# Shaping an antibody against a Rhodobacterales phage protein

Our target is a phage protein from Rhodobacterales, or possibly one domain of it.

Here is its sequence: MSAPAFEIERFGSQAVVIKDGIEVWGPGPIAQAENKLDTLERQARRKRRQCMTCSDQFMSEGAHHRMCAKCRSGASAIFDGAV

The site spans a set of strands, including residues 6 to 11 and 14 to 16, nearby loop residues such as G21 and P27, and a helix face running from I30 to D38.

We start from this antibody Fv: VH: QVQLVQSGAEVKKPGSSVKVSCKASGGTSKLRAASWVRQAPGQGLEWMGWIFSPSGLTNYAQKFQGRVIITADESSNTAYMELNSLKSEDTAVYYCAKLKNVYRKGDPYGGGIIFPIWGQGTMVTVSS VL: DIVLTQTPLSLPVSLGDQASISCRSSQSLLDSNGNNNLHWYLQKPGQSPKLLIYKVSNRASGVPDRFSGSGSGTDFTLKISRVEAEDLGVYFCSQSDPNDRITFGAGTKLELK

Modelled complex:
């Protein structure tokens, strides 16, 4: 029910990012405030999932993101052969 | 609710300076941005300037440029306005107000500046 | 600076009258999103100003629906459909420009005949 409320307050070229009425970033340039806001909104949507390959838990950005970064690169399969 | 409480009335001589304080209190709200607006007896509202305290950025009305200094103390949640070289025509009630300018992504002019909360005003009388 | 011209400067009314106050700007107040950054404040006798309407037509919290704002570009109007005693005072329009500088109109005093 209570998704975080994010906003930016701007005066001139400077801004702060606000989460639920509390400053969480800034002051700084507005472009950086926008990037920070995007990151925070993406993080609020993330949830932990189990990697379909190695079974480790990782932070997934959506239902189609089922493989951790290490397994996506094939690095885990290569290192399994090194035993 | 946030309240803005200003320092008390002052009587000043021409050529002196005055410094008026404006403290935000109530809840967890930060002042963040404050503006000063004055009103001479029987006259309208005259914007003097604002401060965006997170960056220290100020903006002054041209009429007051060089005479007004607006500052903020984040630790006490207080803004200040100092007006120098006072003249009799500076006799007025000085208001502080909280600014709001809620930005939408990709809209550098969005929101517009509004004054949703005002202090009670501080009478400054300049007479010899 | 953008000049805001209010008319009339004094508006005598009887309670229950409809009232109309004009604000005219020296330049268009449209922003890049098509919003007009024109706002209205009411200063009741002996009180600080209070925000009444923002961005032409949006009523601030607690403002009765008998207040309405309209206009675009350079011409704006505040209307009160039925004046009540609590509505008496001075009405100011205000704007902020692209450099975040603010100006006010001279005010319109709404007073009893």
């Amino acid at each position: 029910m209570s998704a975080p409320a994010f906003e930016i307050e701007r005066f001139g070229s400077q801004a702060v990012v606000i989460k639920d009425g509390i400053e969480v970033w800034g002051p700084g340039p507005i472009a950086q405030a926008e990037n920070k806001l995007d990151t925070l909104e993406r993080q609020a949507r993330r949830k932990r999932r189990q990697c379909m390959t190695c079974s480790d838990q990782f932070m997934s950005e959506g239902a189609h993101h089922r493989m951790c970064a290490k397994c996506r690169s094939g690095a885990s399969a290569i290192f399994d052969g090194a035993v | 609710q946030v309240q803005l409480v200003q320092s008390g009335a002052e009587v000043k001589k021409p050529g002196s300076s005055v410094k008026v304080s404006c403290k935000a209190s109530g809840g967890t709200s930060k002042l963040r941005a404050a503006s000063w607006v004055r009103q001479a007896p029987g006259q309208g509202l005259e914007w003097m300037g604002w401060i965006f305290s997170p960056s220290g950025l100020t903006n002054y009305a041209q009429k007051f440029q060089g005479r007004v200094i607006i500052t903020a103390d984040e630790s006490s949640n207080t803004a200040y306005m100092e007006l120098n070289s006072l003249k009799s025509e500076d006799t007025a009630v000085y208001y502080c107000a909280k600014l709001k300018n809620v930005y939408r992504k990709g809209d550098p002019y969005g929101g517009g500046i509004i004054f949703p909360i005002w202090g009670q005003g501080t009478m400054v009388t300049v007479s010899s | 600076d953008i000049v805001l011209t209010q008319t009339p400067l004094s508006l005598p009314v009887s309670l229950g009258d409809q009232a109309s106050i004009s604000c005219r700007s020296s330049q268009s107040l449209l922003d890049s999103n098509g919003n007009n950054n024109l706002h209205w404040y009411l200063q009741k006798p002996g009180q600080s100003p209070k925000l009444l309407i923002y961005k032409v037509s949006n009523r601030a919290s607690g403002v009765p629906d008998r207040f309405s704002g309209s206009g675009s570009g350079t011409d704006f109007t505040l209307k009160i459909s039925r004046v009540e005693a609590e509505d008496l005072g001075v009405y100011f329009c205000s704007q902020s420009d692209p450099n975040d500088r603010i100006t006010f109109g001279a005010g319109t005093k709404l007073e009893l005949k």

Numbering runs sequentially along each chain, not by an antibody scheme. Every structure here is a model, and every verdict on binding is a prediction from a modeled interface, not a measurement. We compare each variant with the best design so far, the incumbent.

## 1. Heavy-chain L99->F/K100->Y/N101->W

We begin with three aromatics in CDR-H3. The starting design has no reliable pose, so we cannot say what the old residues touch. For this binder, the trio is predicted to hinder binding. The variant has no reliable pose either, which leaves the loss unexplained, and we keep the start.

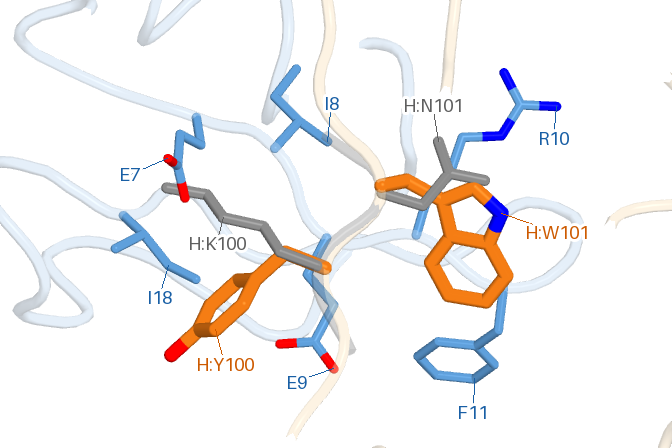
Heavy-chain N101->W/K100->Y near target E7 to F11 and I18, with the old binder laid onto the new pose, old side chains gray, new ones orange and target residues blue. Here and below, any dashes link polar atoms that lie close in one sampled model; the text follows the consensus of the predictions, so the two can differ.

## 2. Heavy-chain P54->Q/Y103->F

Next, CDR-H2 loses a proline and CDR-H3 a hydroxyl, neither with known contacts. Versus the incumbent, this variant is expected to bind about equally well. Its placement is still uncertain, so the tie says little about either position. The incumbent stays.

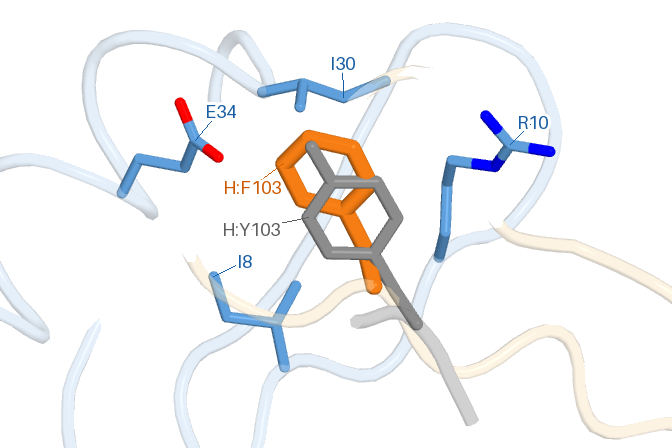
Heavy-chain Y103->F with target I8, R10, I30 and E34.

## 3. Heavy-chain L57->P and light-chain D100->E

Now a proline enters CDR-H2 and an acid in CDR-L3 lengthens, again without known partners. With these mutations, predicted binding comes out about equal to the incumbent's. No trustworthy pose emerges, and neither is kept.

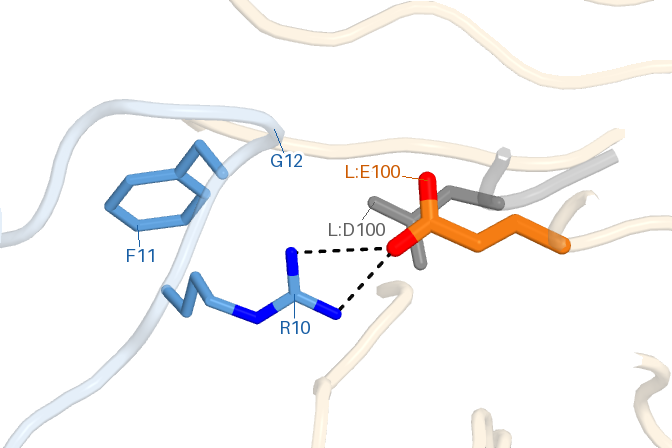
Light-chain D100->E beside target R10, F11 and G12.

## 4. Heavy-chain V102->R

Here a small hydrophobic residue in CDR-H3, with no assignable contacts, becomes long and positive. Carrying V102->R, the binder is predicted to attach more firmly. We now have a credible pose, in which the arginine forms a salt bridge with the target's E7. That charge pair plausibly anchors the loop against the strand. This variant becomes the incumbent.

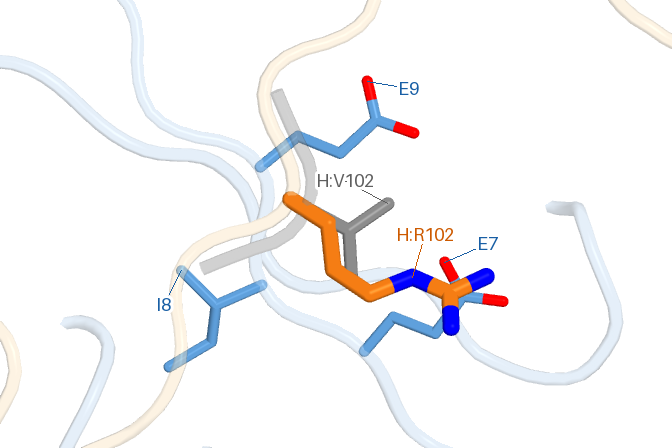
Heavy-chain V102->R with target E7, I8 and E9.

## 5. Heavy-chain K105->Y

This CDR-H3 lysine rests against E34 on the target's helix. Were the binder to take on K105->Y, the expected result would be a loss of binding. The pose becomes uncertain, and we keep the lysine. With target E34 and D38 nearby, a flexible positive side chain probably suits this spot better than a neutral ring.

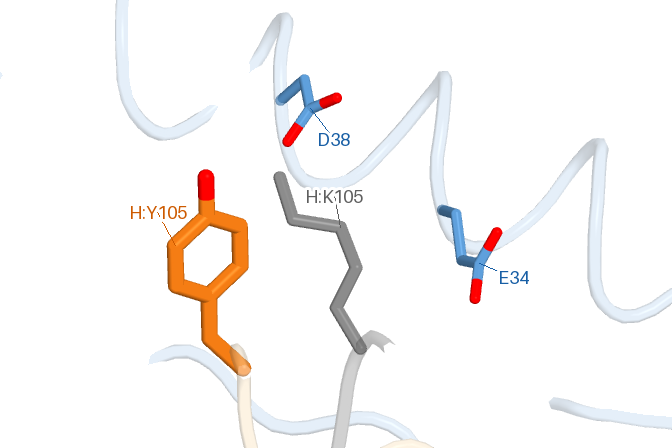
Heavy-chain K105->Y near target E34 and D38.

## 6. Light-chain L30->V

We shorten a CDR-L1 leucine that has no consistent contact with the target. Following L30->V, the modeled complex shows essentially unchanged binding. The valine makes no regular contact either, as we would expect outside the interface. The incumbent stands.

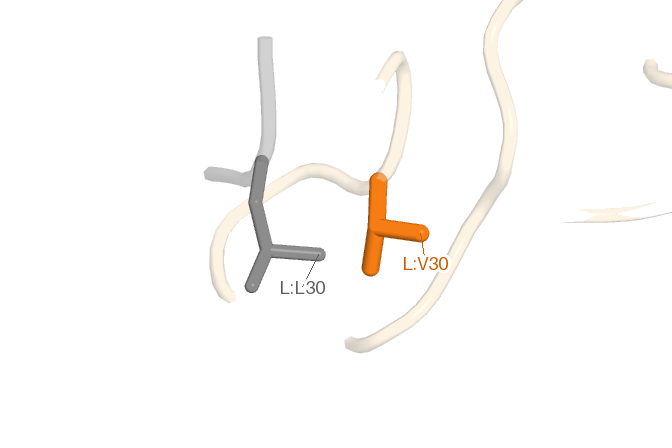
Light-chain L30->V, with no target residue close enough to draw.

## 7. Heavy-chain Y103->T

This tyrosine shares a backbone hydrogen bond with target I8, lies against I8, R10, I30 and E34, and hydrogen-bonds to E34. For this binder, Y103->T is computed to hinder binding. The model no longer places the antibody reliably. Threonine is probably too short to span strand and helix as the ring does, so the tyrosine stays.

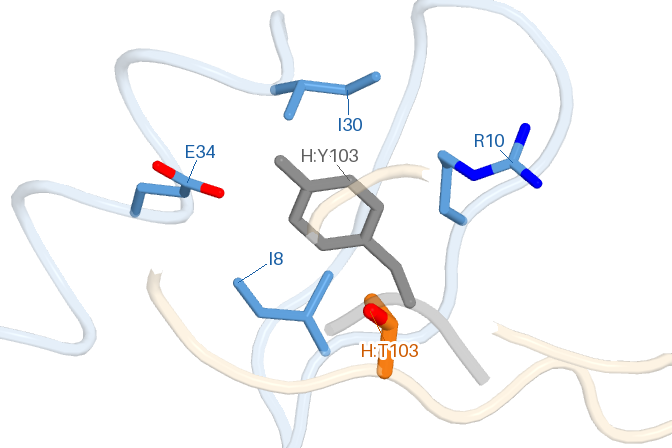
Heavy-chain Y103->T among target I8, R10, I30 and E34.

## 8. Heavy-chain R32->K/G110->P

In CDR-H1, R32 grazes the target's E9, V16, I18 and E23, while G110 in CDR-H3 brushes its R10. Versus the incumbent, the pair is predicted to bind worse, and we drop it. There is no dependable pose to inspect. Lysine may engage the acids less well, or proline may constrain the loop; we cannot separate the two.

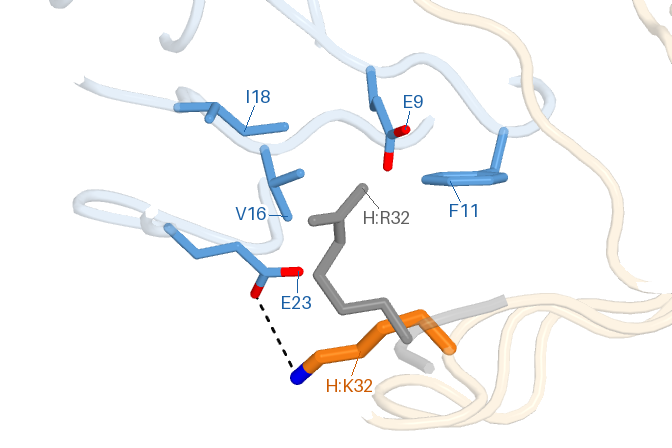
Heavy-chain R32->K facing target E9, V16, I18 and E23.

## 9. Heavy-chain K100->R/Y109->G

Both CDR-H3 residues make only glancing contact, K100 with target E9 and Y109 with target R10. With these mutations, modeled binding comes out stronger than the incumbent's. The arginine lies against E9 and forms salt bridges with both E7 and E9, while the glycine still just brushes R10. A broad guanidinium group serving two acids is an appealing explanation, though the glycine may contribute. We carry both forward.

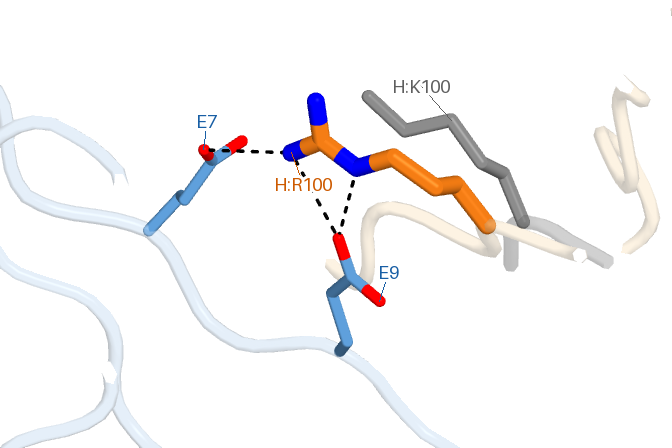
Heavy-chain K100->R with target E7 and E9.

## 10. Heavy-chain L99->Y/R100->T and light-chain D100->E

Heavy-chain L99 sits against target F11, heavy-chain R100 bridges E7 and E9, and light-chain D100 pairs with target R10. Carrying all three mutations, the binder is expected to attach less firmly.

The tyrosine keeps F11 and hydrogen-bonds to the R10 backbone. The glutamate keeps its salt bridge and hydrogen-bonds to the target's G12 backbone. But threonine only skims E9, and although heavy-chain R102 picks up that acid, heavy-chain P54 loses target P27 and heavy-chain Y103 loses R10 and I30. These losses seem to outweigh the new bonds, and we keep none of the three.

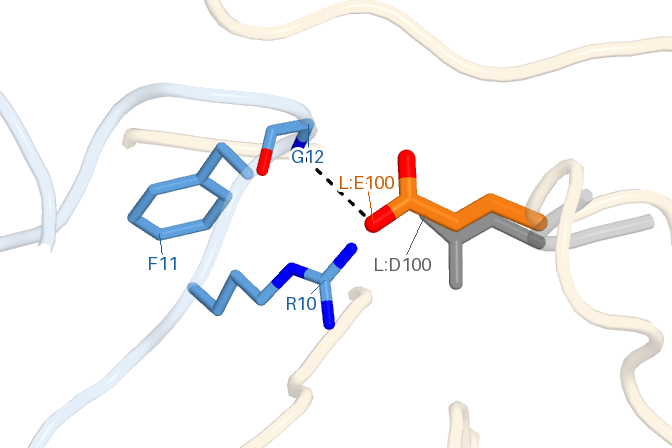
Light-chain D100->E alongside target R10, F11 and G12.

## 11. Heavy-chain R102->T

We return to the arginine that pairs with target E7. Were the binder to take on R102->T, the predicted result would be weaker binding. Threonine makes only faint contact with target E7, I8 and E9, and the salt bridge is gone. Like valine before it, it presumably lacks the reach and charge. The arginine stays.

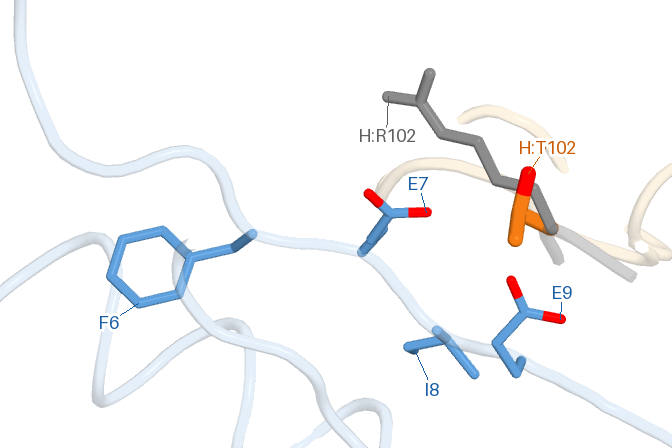
Heavy-chain R102->T next to target F6 through E9.

## 12. Heavy-chain R100->K/R102->V

This variant restores two starting residues, where R100 bridges target E7 and E9 and R102 bridges E7. Following the reversal, the complex shows impaired binding in the model, and its pose is unclear. What remains is the start plus heavy-chain Y109->G, so that glycine apparently cannot hold the interface alone. We retain both arginines.

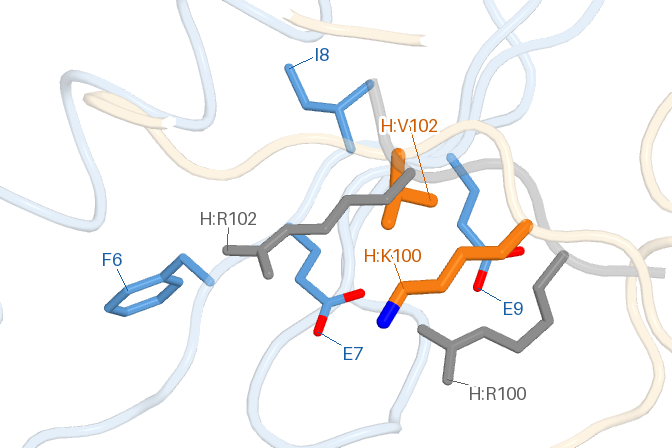
Heavy-chain R100->K/R102->V opposite target F6 through E9.

## 13. Heavy-chain R100->D

Now we reverse the charge of the residue bridging target E7 and E9. For this binder, R100->D is predicted to hinder binding severely. No convincing pose survives. An aspartate facing two glutamates likely turns attraction into repulsion, and the incumbent holds.

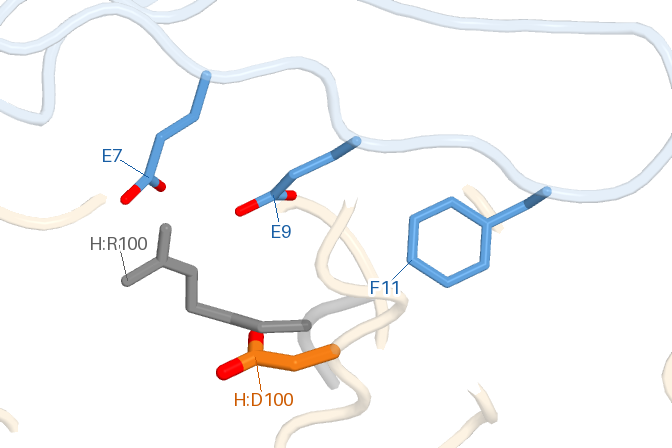
Heavy-chain R100->D with target E7, E9 and F11.

## 14. Heavy-chain Y103->R

Recall that this tyrosine contacts target I8, R10, I30 and E34. Versus the incumbent, Y103->R is expected to bind far worse, and the model cannot settle on a placement. Arginine might pair with E34, but it would also bring charge beside R10 and two isoleucines. Together with the threonine result, this suggests a need for a ring, which we keep.

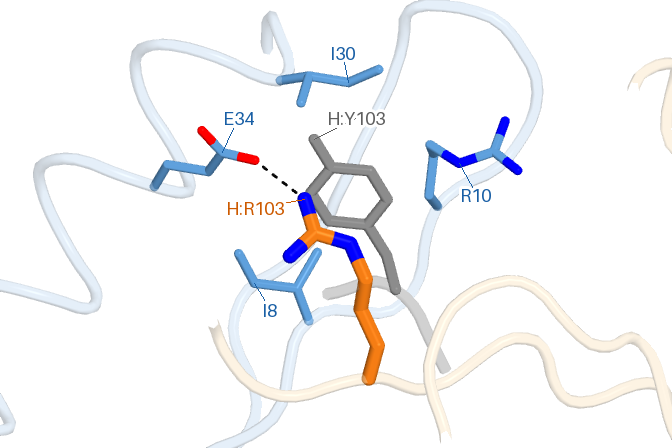
Heavy-chain Y103->R amid target I8, R10, I30 and E34.

## 15. Heavy-chain S29->Y/R100->Y

S29 in CDR-H1 lightly touches target G21, and R100 holds the target's E7 and E9. With two tyrosines here, computed binding comes out weaker than the incumbent's. The pose is doubtful, and we discard both. Losing the positive charge fits the other results at heavy-chain 100, but the bulk at 29 could also matter.

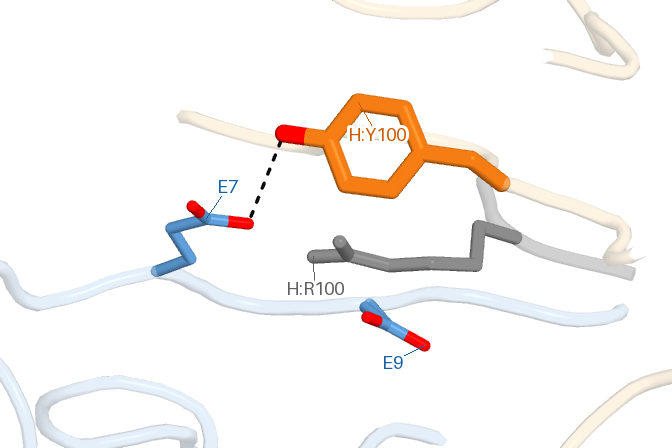
Heavy-chain R100->Y near target E7 and E9.

## 16. Heavy-chain L99->Y/N101->Y/G106->L

In CDR-H3, L99 and N101 both lie against target F11, N101 hydrogen-bonds to the target's R10 backbone, and G106 grazes its E34. Carrying these larger residues, the binder is predicted to attach far less firmly. It has no reliable pose, and we set it aside. Crowding is plausible, and since Y99 was accommodated in variant 10, suspicion leans toward the other two mutations.

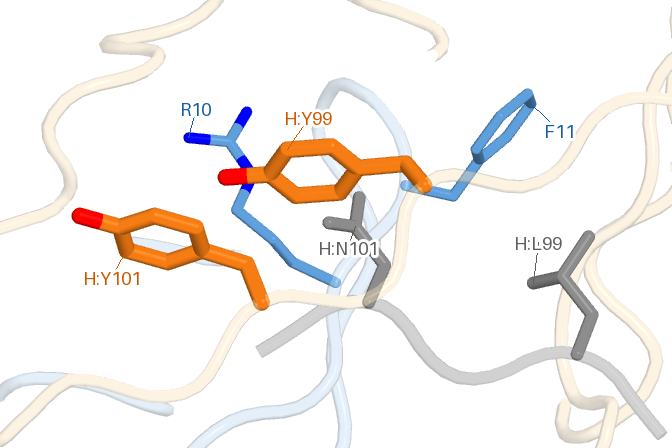
Heavy-chain N101->Y/L99->Y with target R10 and F11.

## 17. Heavy-chain G110->K/F115->A and light-chain D31->N

In CDR-H3, G110 just reaches target R10, while F115, like D31 in CDR-L1, has no lasting target contact. Were the binder to take on all three, the predicted result would be a large improvement in binding.

Yet none of the new residues consistently touches the target. Elsewhere on the heavy chain, R32 gains a hydrogen bond to the target's G21 backbone, F52 trades target P27 for A15, P54 meets target V16, and R100 lets go of target E9. Altered loop shape or a more positive net charge may be responsible, but the contacts do not single out a cause. All three enter the incumbent.

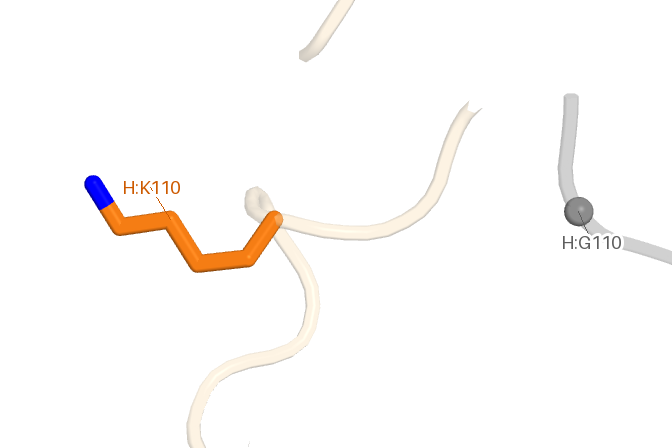
Heavy-chain G110->K, with the old binder laid onto the new pose and no target residue near enough to draw.

## 18. Heavy-chain S55->L/L57->I

In CDR-H2, S55 nestles against target Q14 and P27, and L57 skims target F11 through Q14. Following these mutations, the modeled complex shows greatly impaired binding.

The new leucine keeps the serine's partners, and the isoleucine rests on Q14. Heavy-chain R100 gains contacts with target E7 and E9, and F52 swaps A15 back for P27, but heavy-chain R32 loses its E9 salt bridge and G21 hydrogen bond. The changed side chains may nudge the antibody out of its better seating. We keep neither.

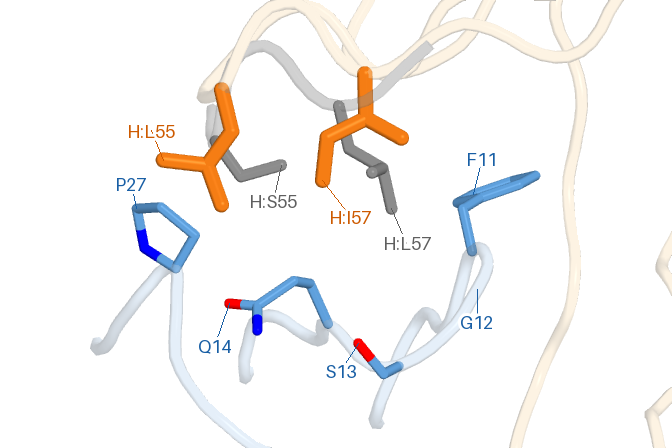
Heavy-chain S55->L/L57->I against target F11 through Q14 and P27.

## What this target wants

The best design is variant 17, with heavy-chain K100->R/V102->R/Y109->G/G110->K/F115->A and light-chain D31->N. It is predicted to bind far better than the start, with moderate confidence in its interface.

Its sequence is: VH: QVQLVQSGAEVKKPGSSVKVSCKASGGTSKLRAASWVRQAPGQGLEWMGWIFSPSGLTNYAQKFQGRVIITADESSNTAYMELNSLKSEDTAVYYCAKLRNRYRKGDPGKGGIIAPIWGQGTMVTVSS VL: DIVLTQTPLSLPVSLGDQASISCRSSQSLLNSNGNNNLHWYLQKPGQSPKLLIYKVSNRASGVPDRFSGSGSGTDFTLKISRVEAEDLGVYFCSQSDPNDRITFGAGTKLELK

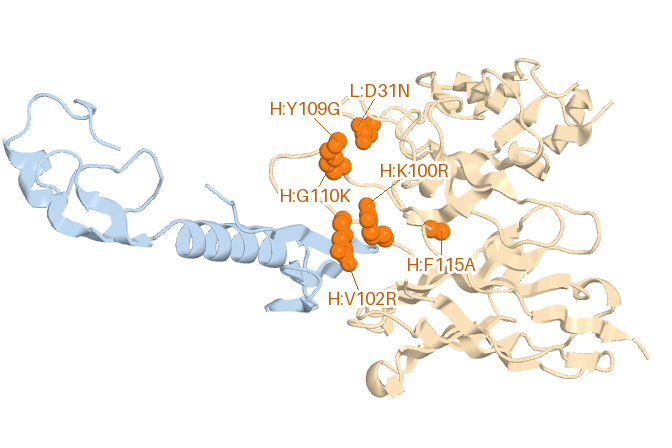
The whole final complex, with the target pale blue, the binder pale orange and side chains that differ from the start as orange spheres.

The predictions favor long, positive side chains facing the target's acids: heavy-chain R102 at E7 and E9, R32 at E9 and E23, and K105 at D38. They also favor arginine at heavy-chain 100, although it is not a main contact in the final model. The target's own R10 pairs with an acid, light-chain D100.

Along the target's strand, the models favor a compact heavy-chain N101 and an aromatic Y103, which hydrogen-bond to the backbone, with the tyrosine also reaching target E34. Heavy-chain A33, W50, F52, L99 and I113 give target F11 a hydrophobic surround, while P54 and a small S55 sit against target P27.

The predictions argue most strongly against an acid at heavy-chain 100, arginine in place of Y103, and the combined substitutions tried at 99, 101 and 106 or at 55 and 57. They also leave room for gains away from the contact surface, where the largest single step arose.